How can a binder grip a site made of both helix and strand? The helical part offers greasy side chains to cover, while the strands present backbone groups that need well-aligned hydrogen-bond partners. This is the problem posed by a DUF2794 domain-containing protein from Rhodobacter capsulatus, approached here with a nanobody. All structures and binding effects described come from computer prediction rather than laboratory measurement.

Target: MTLQPPTPFPGPAPAPAQVTFDRRELGAILAVYGRMVAMAEARDYALSFGREAAVFAILRRTMESPLYRLEKRPALRNRQGIYALIGAEGQVLKRGHELAPLLRVIERKLIRAVE

Starting nanobody: QVQLQESGGGLVQAGGSLTLSCAVSGLIDSILLVGWFRQAPGKEREFVAAIVWFDGSAYYTDSVKGRFTISRDNAKNTVFLQMNSLKPEDTAVYYCAADVLRGGGTSGGLDDYDYWGQGTQVTVSS

Folding the sequences together gives this model.
């Protein structure tokens, strides 16, 4: 917001907004990531905000290809849904309008990995 | 631009309890995670527990699950590690660390946090 000499707000509208995860989304994702860390199934993460998508990548080790990528793409709201879960080989494991079902895919695989 | 200061370390007998504190200051609105790590003599630093700054969700390494609890005081920007049923194997220097969110995102891992405290010694005698 813009006010005062000497801290005026910017002039024209800023560059296009980034797609982000909100706190509720981040909390849900980090809970799953944390369970993976606790079970030694993951060590690292990468989180990026871009113009078209936000991506949370879960990595087994630093500098390795992600085990999972959780993508949020608002432009797909009226199509298959704004969320996608992408596996290690780049395949779409699940897509939808809500994040929780995608996270459950990870959780189910995590249970099977430790059994 | 985040500063972390541990306190609460000391000497305690096996089976005892100790609470570590991590005072967090600076650009605290950018914090995503605060974690506790420990380093025993001659060993690599290892992850102990982490808390999500904004909602208080927590996760732990297997060896401390059920014995340690990480928490945050919403009013004081302080993160705690409650350590119960301490064992000689818990002897280490304990560090708190913060991972911060930046405009384009962030990355991190168990040994790759942005800001670190200087550590506090915990010694558990048998």

Numbering is sequential along each chain, with no antibody scheme. Every replacement is in the nanobody, and each round is compared with the working design, the best so far.

Problem: Is L32I+G108L tolerated without loss of predicted affinity?

Solution: No, much is lost. In the working design, CDR1 Leu32 rests on target Leu30 and Tyr45, while CDR3 Gly108 pairs its backbone with Tyr45. The variant has no reliable pose, and either replacement could be responsible.

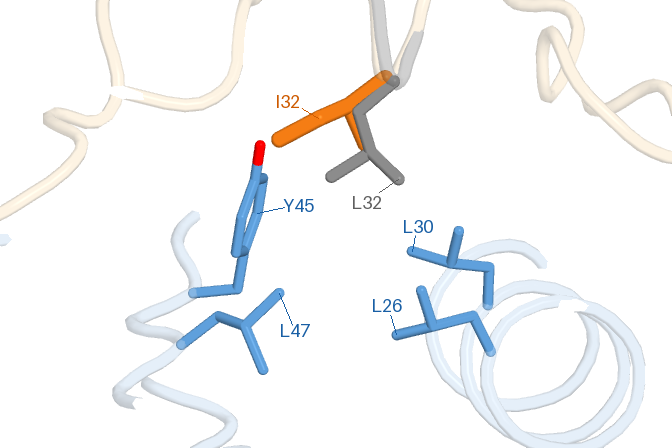
L32I overlaid on the earlier pose near target Leu30 and Tyr45, with the old side chain gray, the new one orange and target residues blue. Throughout, dashed lines are the polar contacts of just the one model drawn; the text goes by what most predictions agree on, which may be fewer bonds.

Problem: How would you describe the impact of L32F+L110F on modelled binding?

Solution: Strongly negative. CDR3 Leu110 normally lies against target Val37 and Arg43 and pairs with the Arg43 backbone. With rings at both positions, no convincing complex forms, perhaps through crowding.

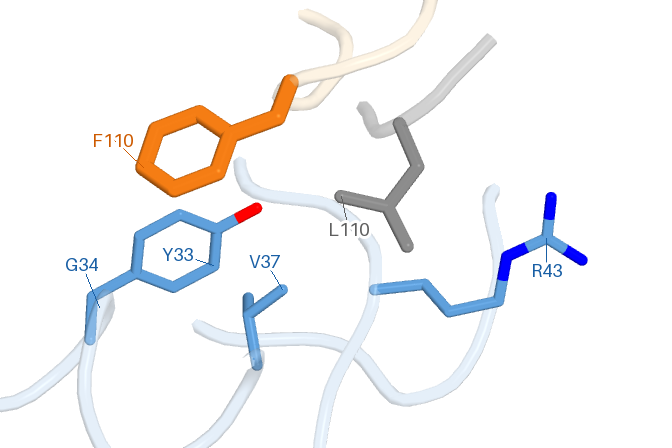
L110F near target Val37 and Arg43.

Problem: Does L32A+T106Y give the target a stronger predicted partner?

Solution: No, a far weaker one, with an uncertain pose. CDR3 Thr106 ordinarily touches target Tyr45 and Leu47 and pairs with the Leu47 backbone. Tyrosine adds bulk there while alanine trims Leu32, and the effects cannot be separated.

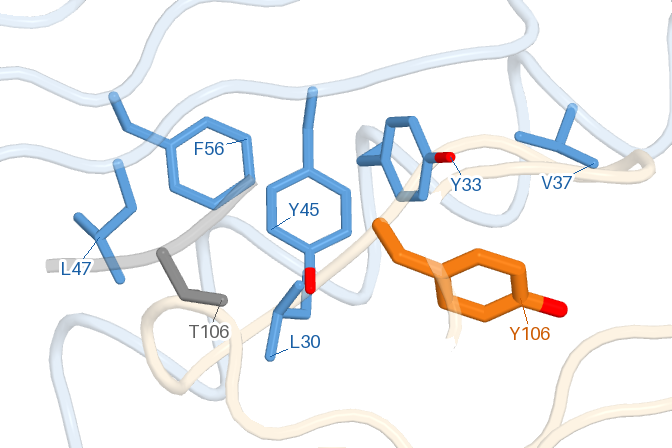
T106Y overlaid on the earlier pose near target Tyr45 and Leu47.

Problem: Describe the change in predicted affinity from T106M+L110I.

Solution: It falls sharply, leaving no dependable pose. Both original residues hydrogen-bond to the target backbone, at Leu47 and Arg43, so a longer or differently branched side chain might upset that alignment.

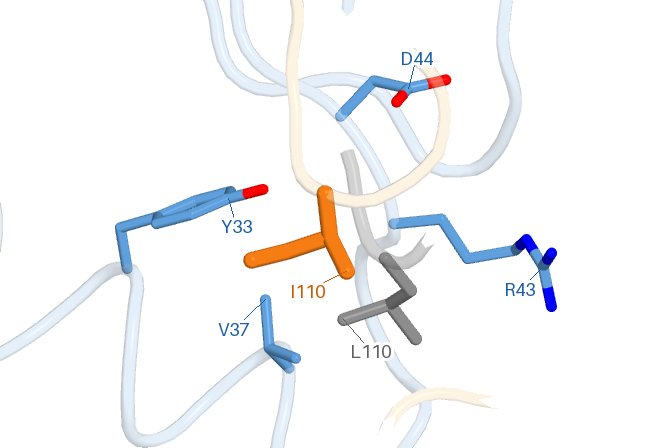
L110I near target Val37, Arg43 and Asp44.

Problem: Does predicted affinity survive D55L+L101A?

Solution: Yes, about unchanged, so the working design stays. In CDR2, Leu55 settles against target Gly27, which Asp55 only grazes. In CDR3, Ala101 gives up leucine's contact with target Phe49. Nanobody Leu32 and Leu33 also leave target Tyr45, with Leu33 reaching target Leu30. Gains and losses may cancel.

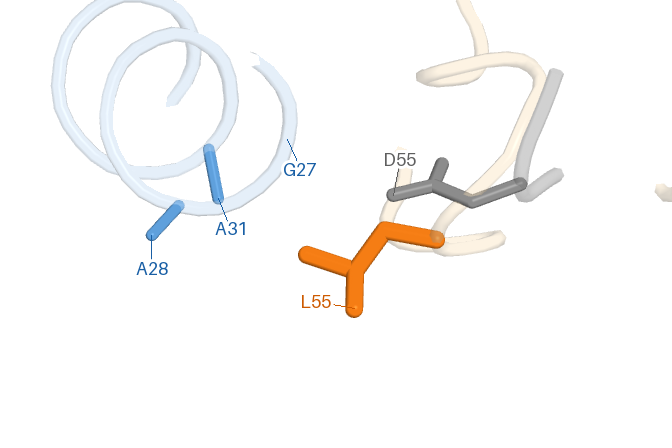
D55L near target Gly27 and Ala31.

Problem: What impact is T106V+G108I expected to have on binding?

Solution: A very negative one, with no trustworthy pose. Valine keeps threonine's shape but lacks its hydroxyl, and isoleucine adds a branched side chain where glycine has none. Either could disturb the pairing with target Leu47 and Tyr45.

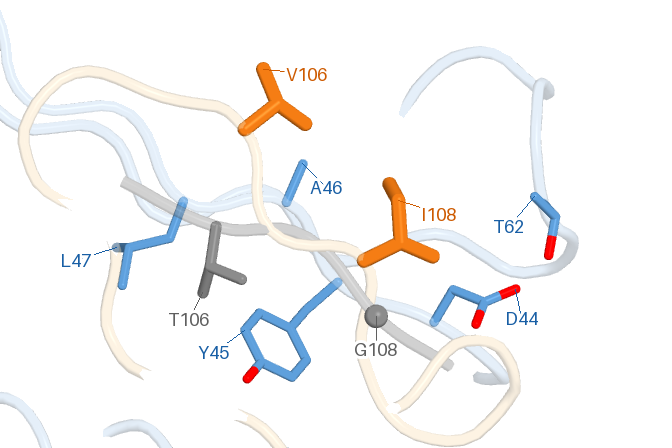
T106V+G108I near target Tyr45, Ala46 and Leu47.

Problem: Is the target predicted to find a stronger partner in L110I+Y113F?

Solution: Yes, and this becomes the working design. Ile110 retains leucine's packing and backbone pairing with target Arg43, drops the Val37 contact and adds a backbone hydrogen bond to target Asp44. Nanobody Leu101 also reaches target Leu47. CDR3 position 113 has no lasting target contact before or after, but credit belongs to the pair. Since L110I appears here too, T106M is the likelier culprit in round 4.

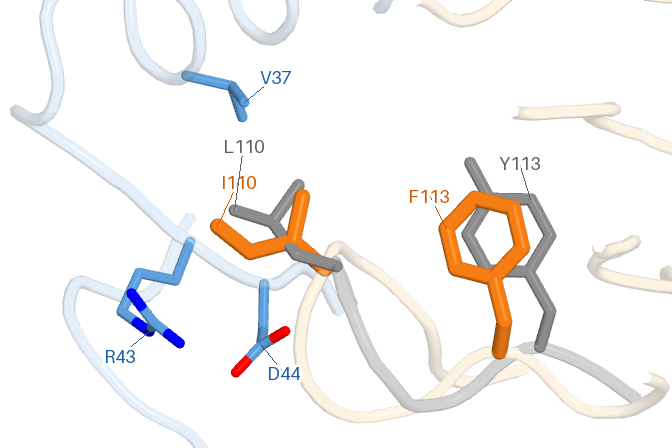
L110I+Y113F with target Val37, Arg43 and Asp44.

Problem: What happens to predicted affinity with T106F?

Solution: It drops steeply, and the pose becomes unreliable. This lone replacement shows that position 106 is itself sensitive. Threonine's compact, polar side chain probably fits beside target Tyr45 and Leu47 in a way that the ring cannot.

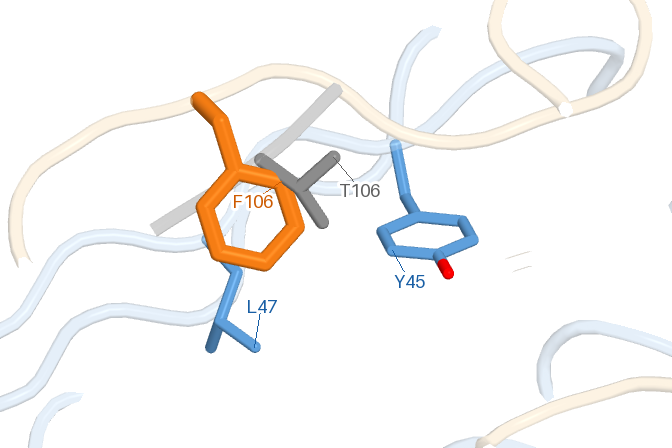
T106F near target Tyr45 and Leu47.

Problem: Is G108A tolerated without loss of modelled affinity?

Solution: No, the loss is large. Ala108 keeps the backbone pairing with target Tyr45, but nanobody Phe47 and Tyr59 leave target Val37, and nanobody Leu33 leaves Tyr45. Tyr59 gains a hydrogen bond to the target Leu30 backbone. Even one methyl group seems enough to unsettle packing elsewhere.

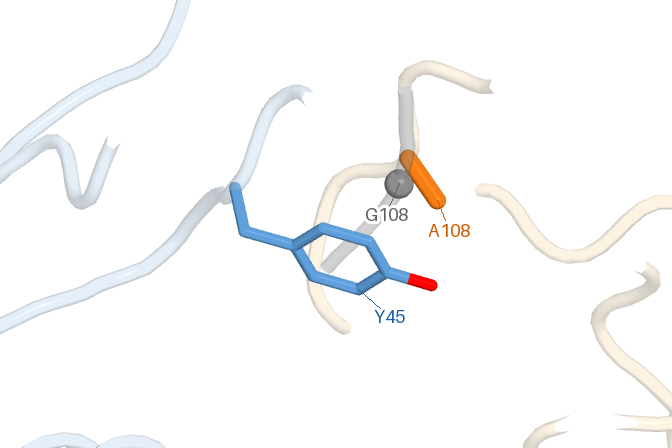
G108A beside target Tyr45.

Problem: How would you rate the predicted impact of G108N on binding?

Solution: Strongly negative. The pose shifts, and Asn108 only brushes target Arg43 instead of pairing with Tyr45. Nanobody Leu101 also loses target Leu47. With polar and nonpolar replacements both costly, glycine's tiny size or backbone freedom is probably what matters.

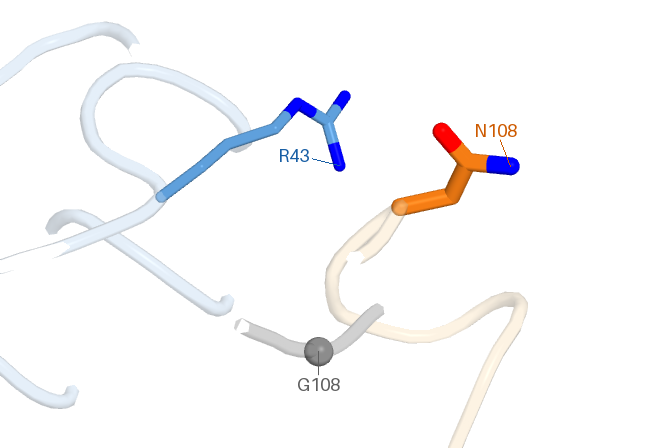
G108N near target Arg43, with the earlier nanobody overlaid on the variant's pose.

Problem: Should L101V+G108R make a stronger partner, according to the prediction?

Solution: No, a much weaker one, without a credible pose. Valine shortens the side chain covering target Leu47 and Phe49, while arginine replaces the glycine paired with Tyr45. Rounds 9 and 10 make arginine the main suspect.

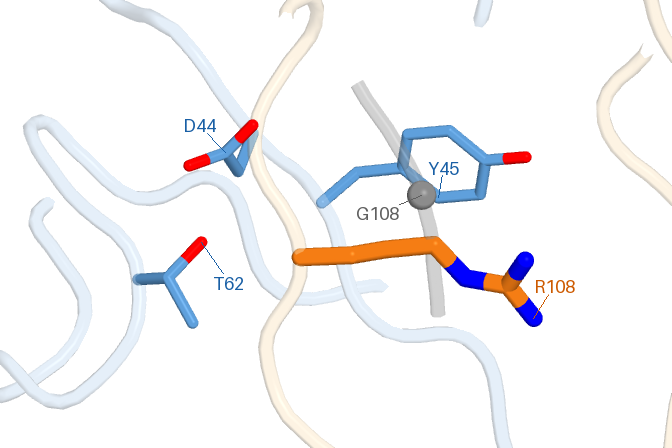
G108R overlaid on the earlier pose near target Asp44, Tyr45 and Thr62.

Problem: Describe how G109E changes predicted affinity.

Solution: It plunges, and no clear pose remains. CDR3 Gly109 only skims target Tyr33, Arg43, Asp44 and Tyr45. Glutamate may lack room among them or sit poorly near the acidic Asp44. Light contact does not make a position free to change.

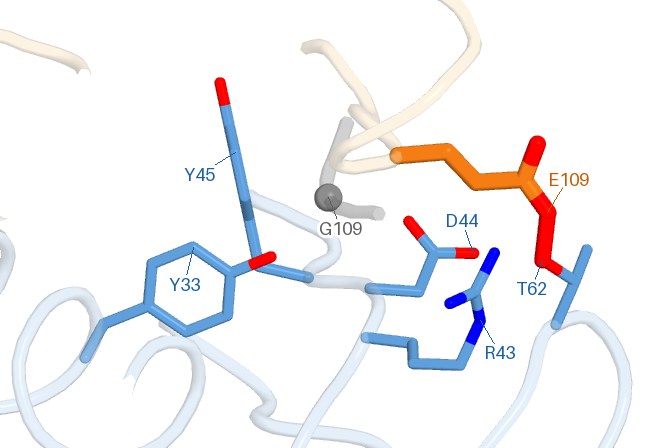
G109E near target Tyr33, Arg43, Asp44 and Tyr45.

Problem: Is F54I accepted without loss of predicted affinity?

Solution: Yes, it even improves, and F54I joins the working design. CDR2 Phe54 lies across the target helix at Arg23, Leu26, Gly27 and Leu30, whereas Ile54 touches only Arg23. Nanobody Gly103 also loses its hydrogen bond to target Gln18, and nanobody Thr106 its packing on target Tyr45. The contacts do not explain this gain.

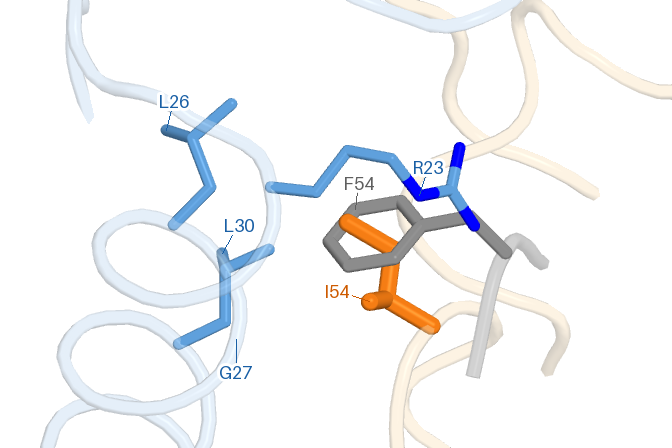
F54I near target Arg23, Leu26, Gly27 and Leu30.

Problem: What is the expected impact of L32K+S57Q on binding?

Solution: Severely negative, with the pose unresolved. Lysine brings charge to where leucine covers target Leu30 and Tyr45, plausibly a poor match. However, glutamine also enlarges CDR2 Ser57, which just skirts target Ala31, so the cause is uncertain.

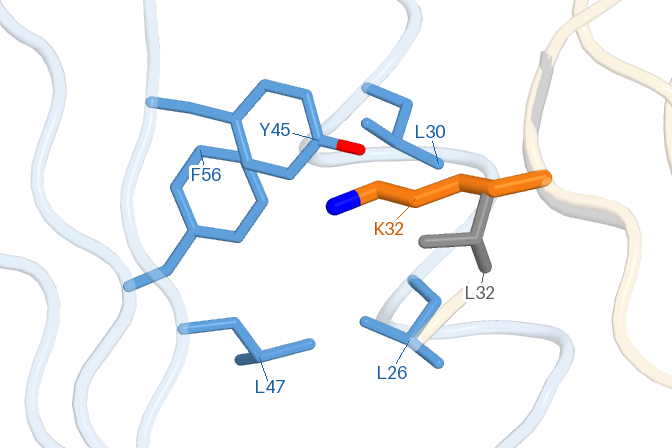
L32K overlaid on the earlier pose near target Leu30, Tyr45 and Leu47.

Problem: Does Y59H+S107G offer the target a stronger modelled partner?

Solution: No, a far weaker one. CDR2 Tyr59 covers target Gly34 and Val37; histidine keeps Gly34 but trades Val37 for packing and hydrogen bonds to the backbone at Ala31 and Arg35. In CDR3, Gly107 retains little of serine's contact with target Ala46. Nanobody Gly104 and Thr106 lose their pairing with target Phe49 and Leu47, which probably outweighs the new helix contacts.

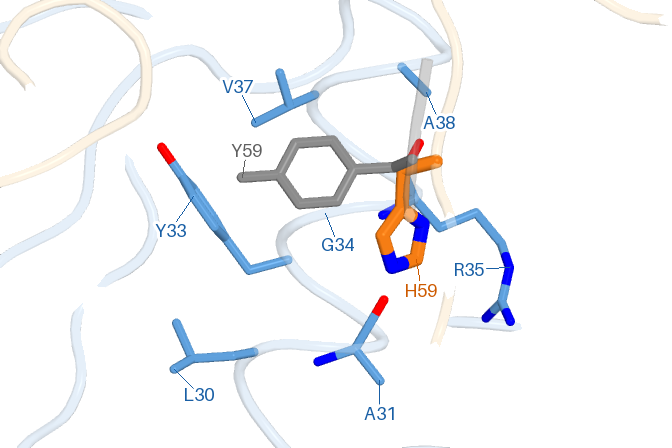
Y59H near target Ala31, Gly34, Arg35 and Val37.

Problem: Describe the change in predicted affinity from G108V+G109Y.

Solution: It falls heavily, with no reliable pose. Both glycines lie along the target strand around Tyr45, and each is sensitive when replaced alone. Added bulk probably keeps the loop from lying close.

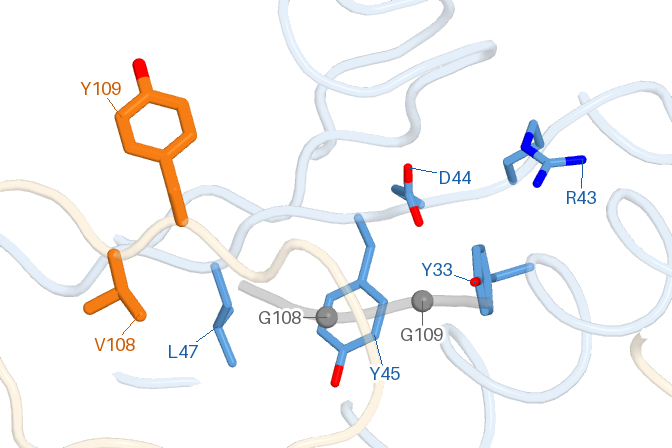
G108V+G109Y overlaid on the earlier pose near target Tyr33, Arg43, Asp44 and Tyr45.

The best design overall comes from round 13 and carries F54I+L110I+Y113F. It has a confidently modelled interface and is predicted to bind far better than the starting nanobody.

Final nanobody: QVQLQESGGGLVQAGGSLTLSCAVSGLIDSILLVGWFRQAPGKEREFVAAIVWIDGSAYYTDSVKGRFTISRDNAKNTVFLQMNSLKPEDTAVYYCAADVLRGGGTSGGIDDFDYWGQGTQVTVSS

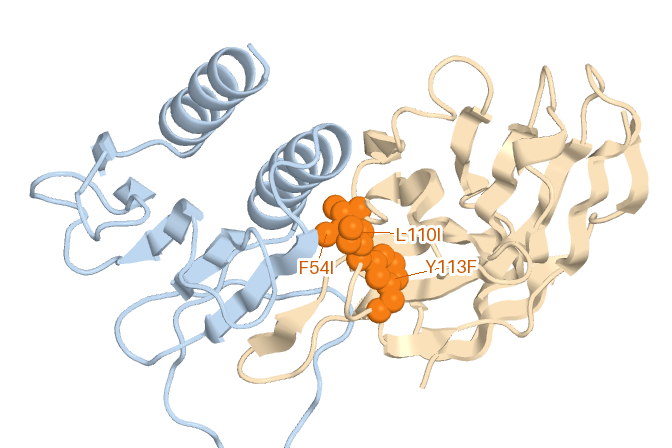
The whole final complex, with the target pale blue, the nanobody pale orange and side chains that differ from the start as orange spheres.

Above all, the predictions favor a CDR3 that runs along the target strand, with nanobody Gly104, Thr106, Gly108 and Ile110 pairing with the backbones of target Phe49, Leu47, Tyr45 and Arg43. They favor glycine at 108 and 109, compact threonine at 106, and isoleucine at 110, where it is carried forward together with Phe113. Nanobody Asp99 adds a hydrogen bond to target Tyr45, and nanobody Asp111 a salt bridge to target Arg43, despite lying near the like-charged Asp44.

On the helix, the favored design covers target Leu30 with nanobody Leu32, Leu33 and Val52, and target Val37 with nanobody Phe47, Tyr59 and Ile110, which regains that contact in the final model. At nanobody position 54, isoleucine is preferred to phenylalanine. Keeping Leu32 and Tyr59 is prudent, though neither is ever replaced alone. The predictions argue most clearly against giving 108 or 109 a side chain, putting a ring at 106, or trading strand pairing for new helix contacts.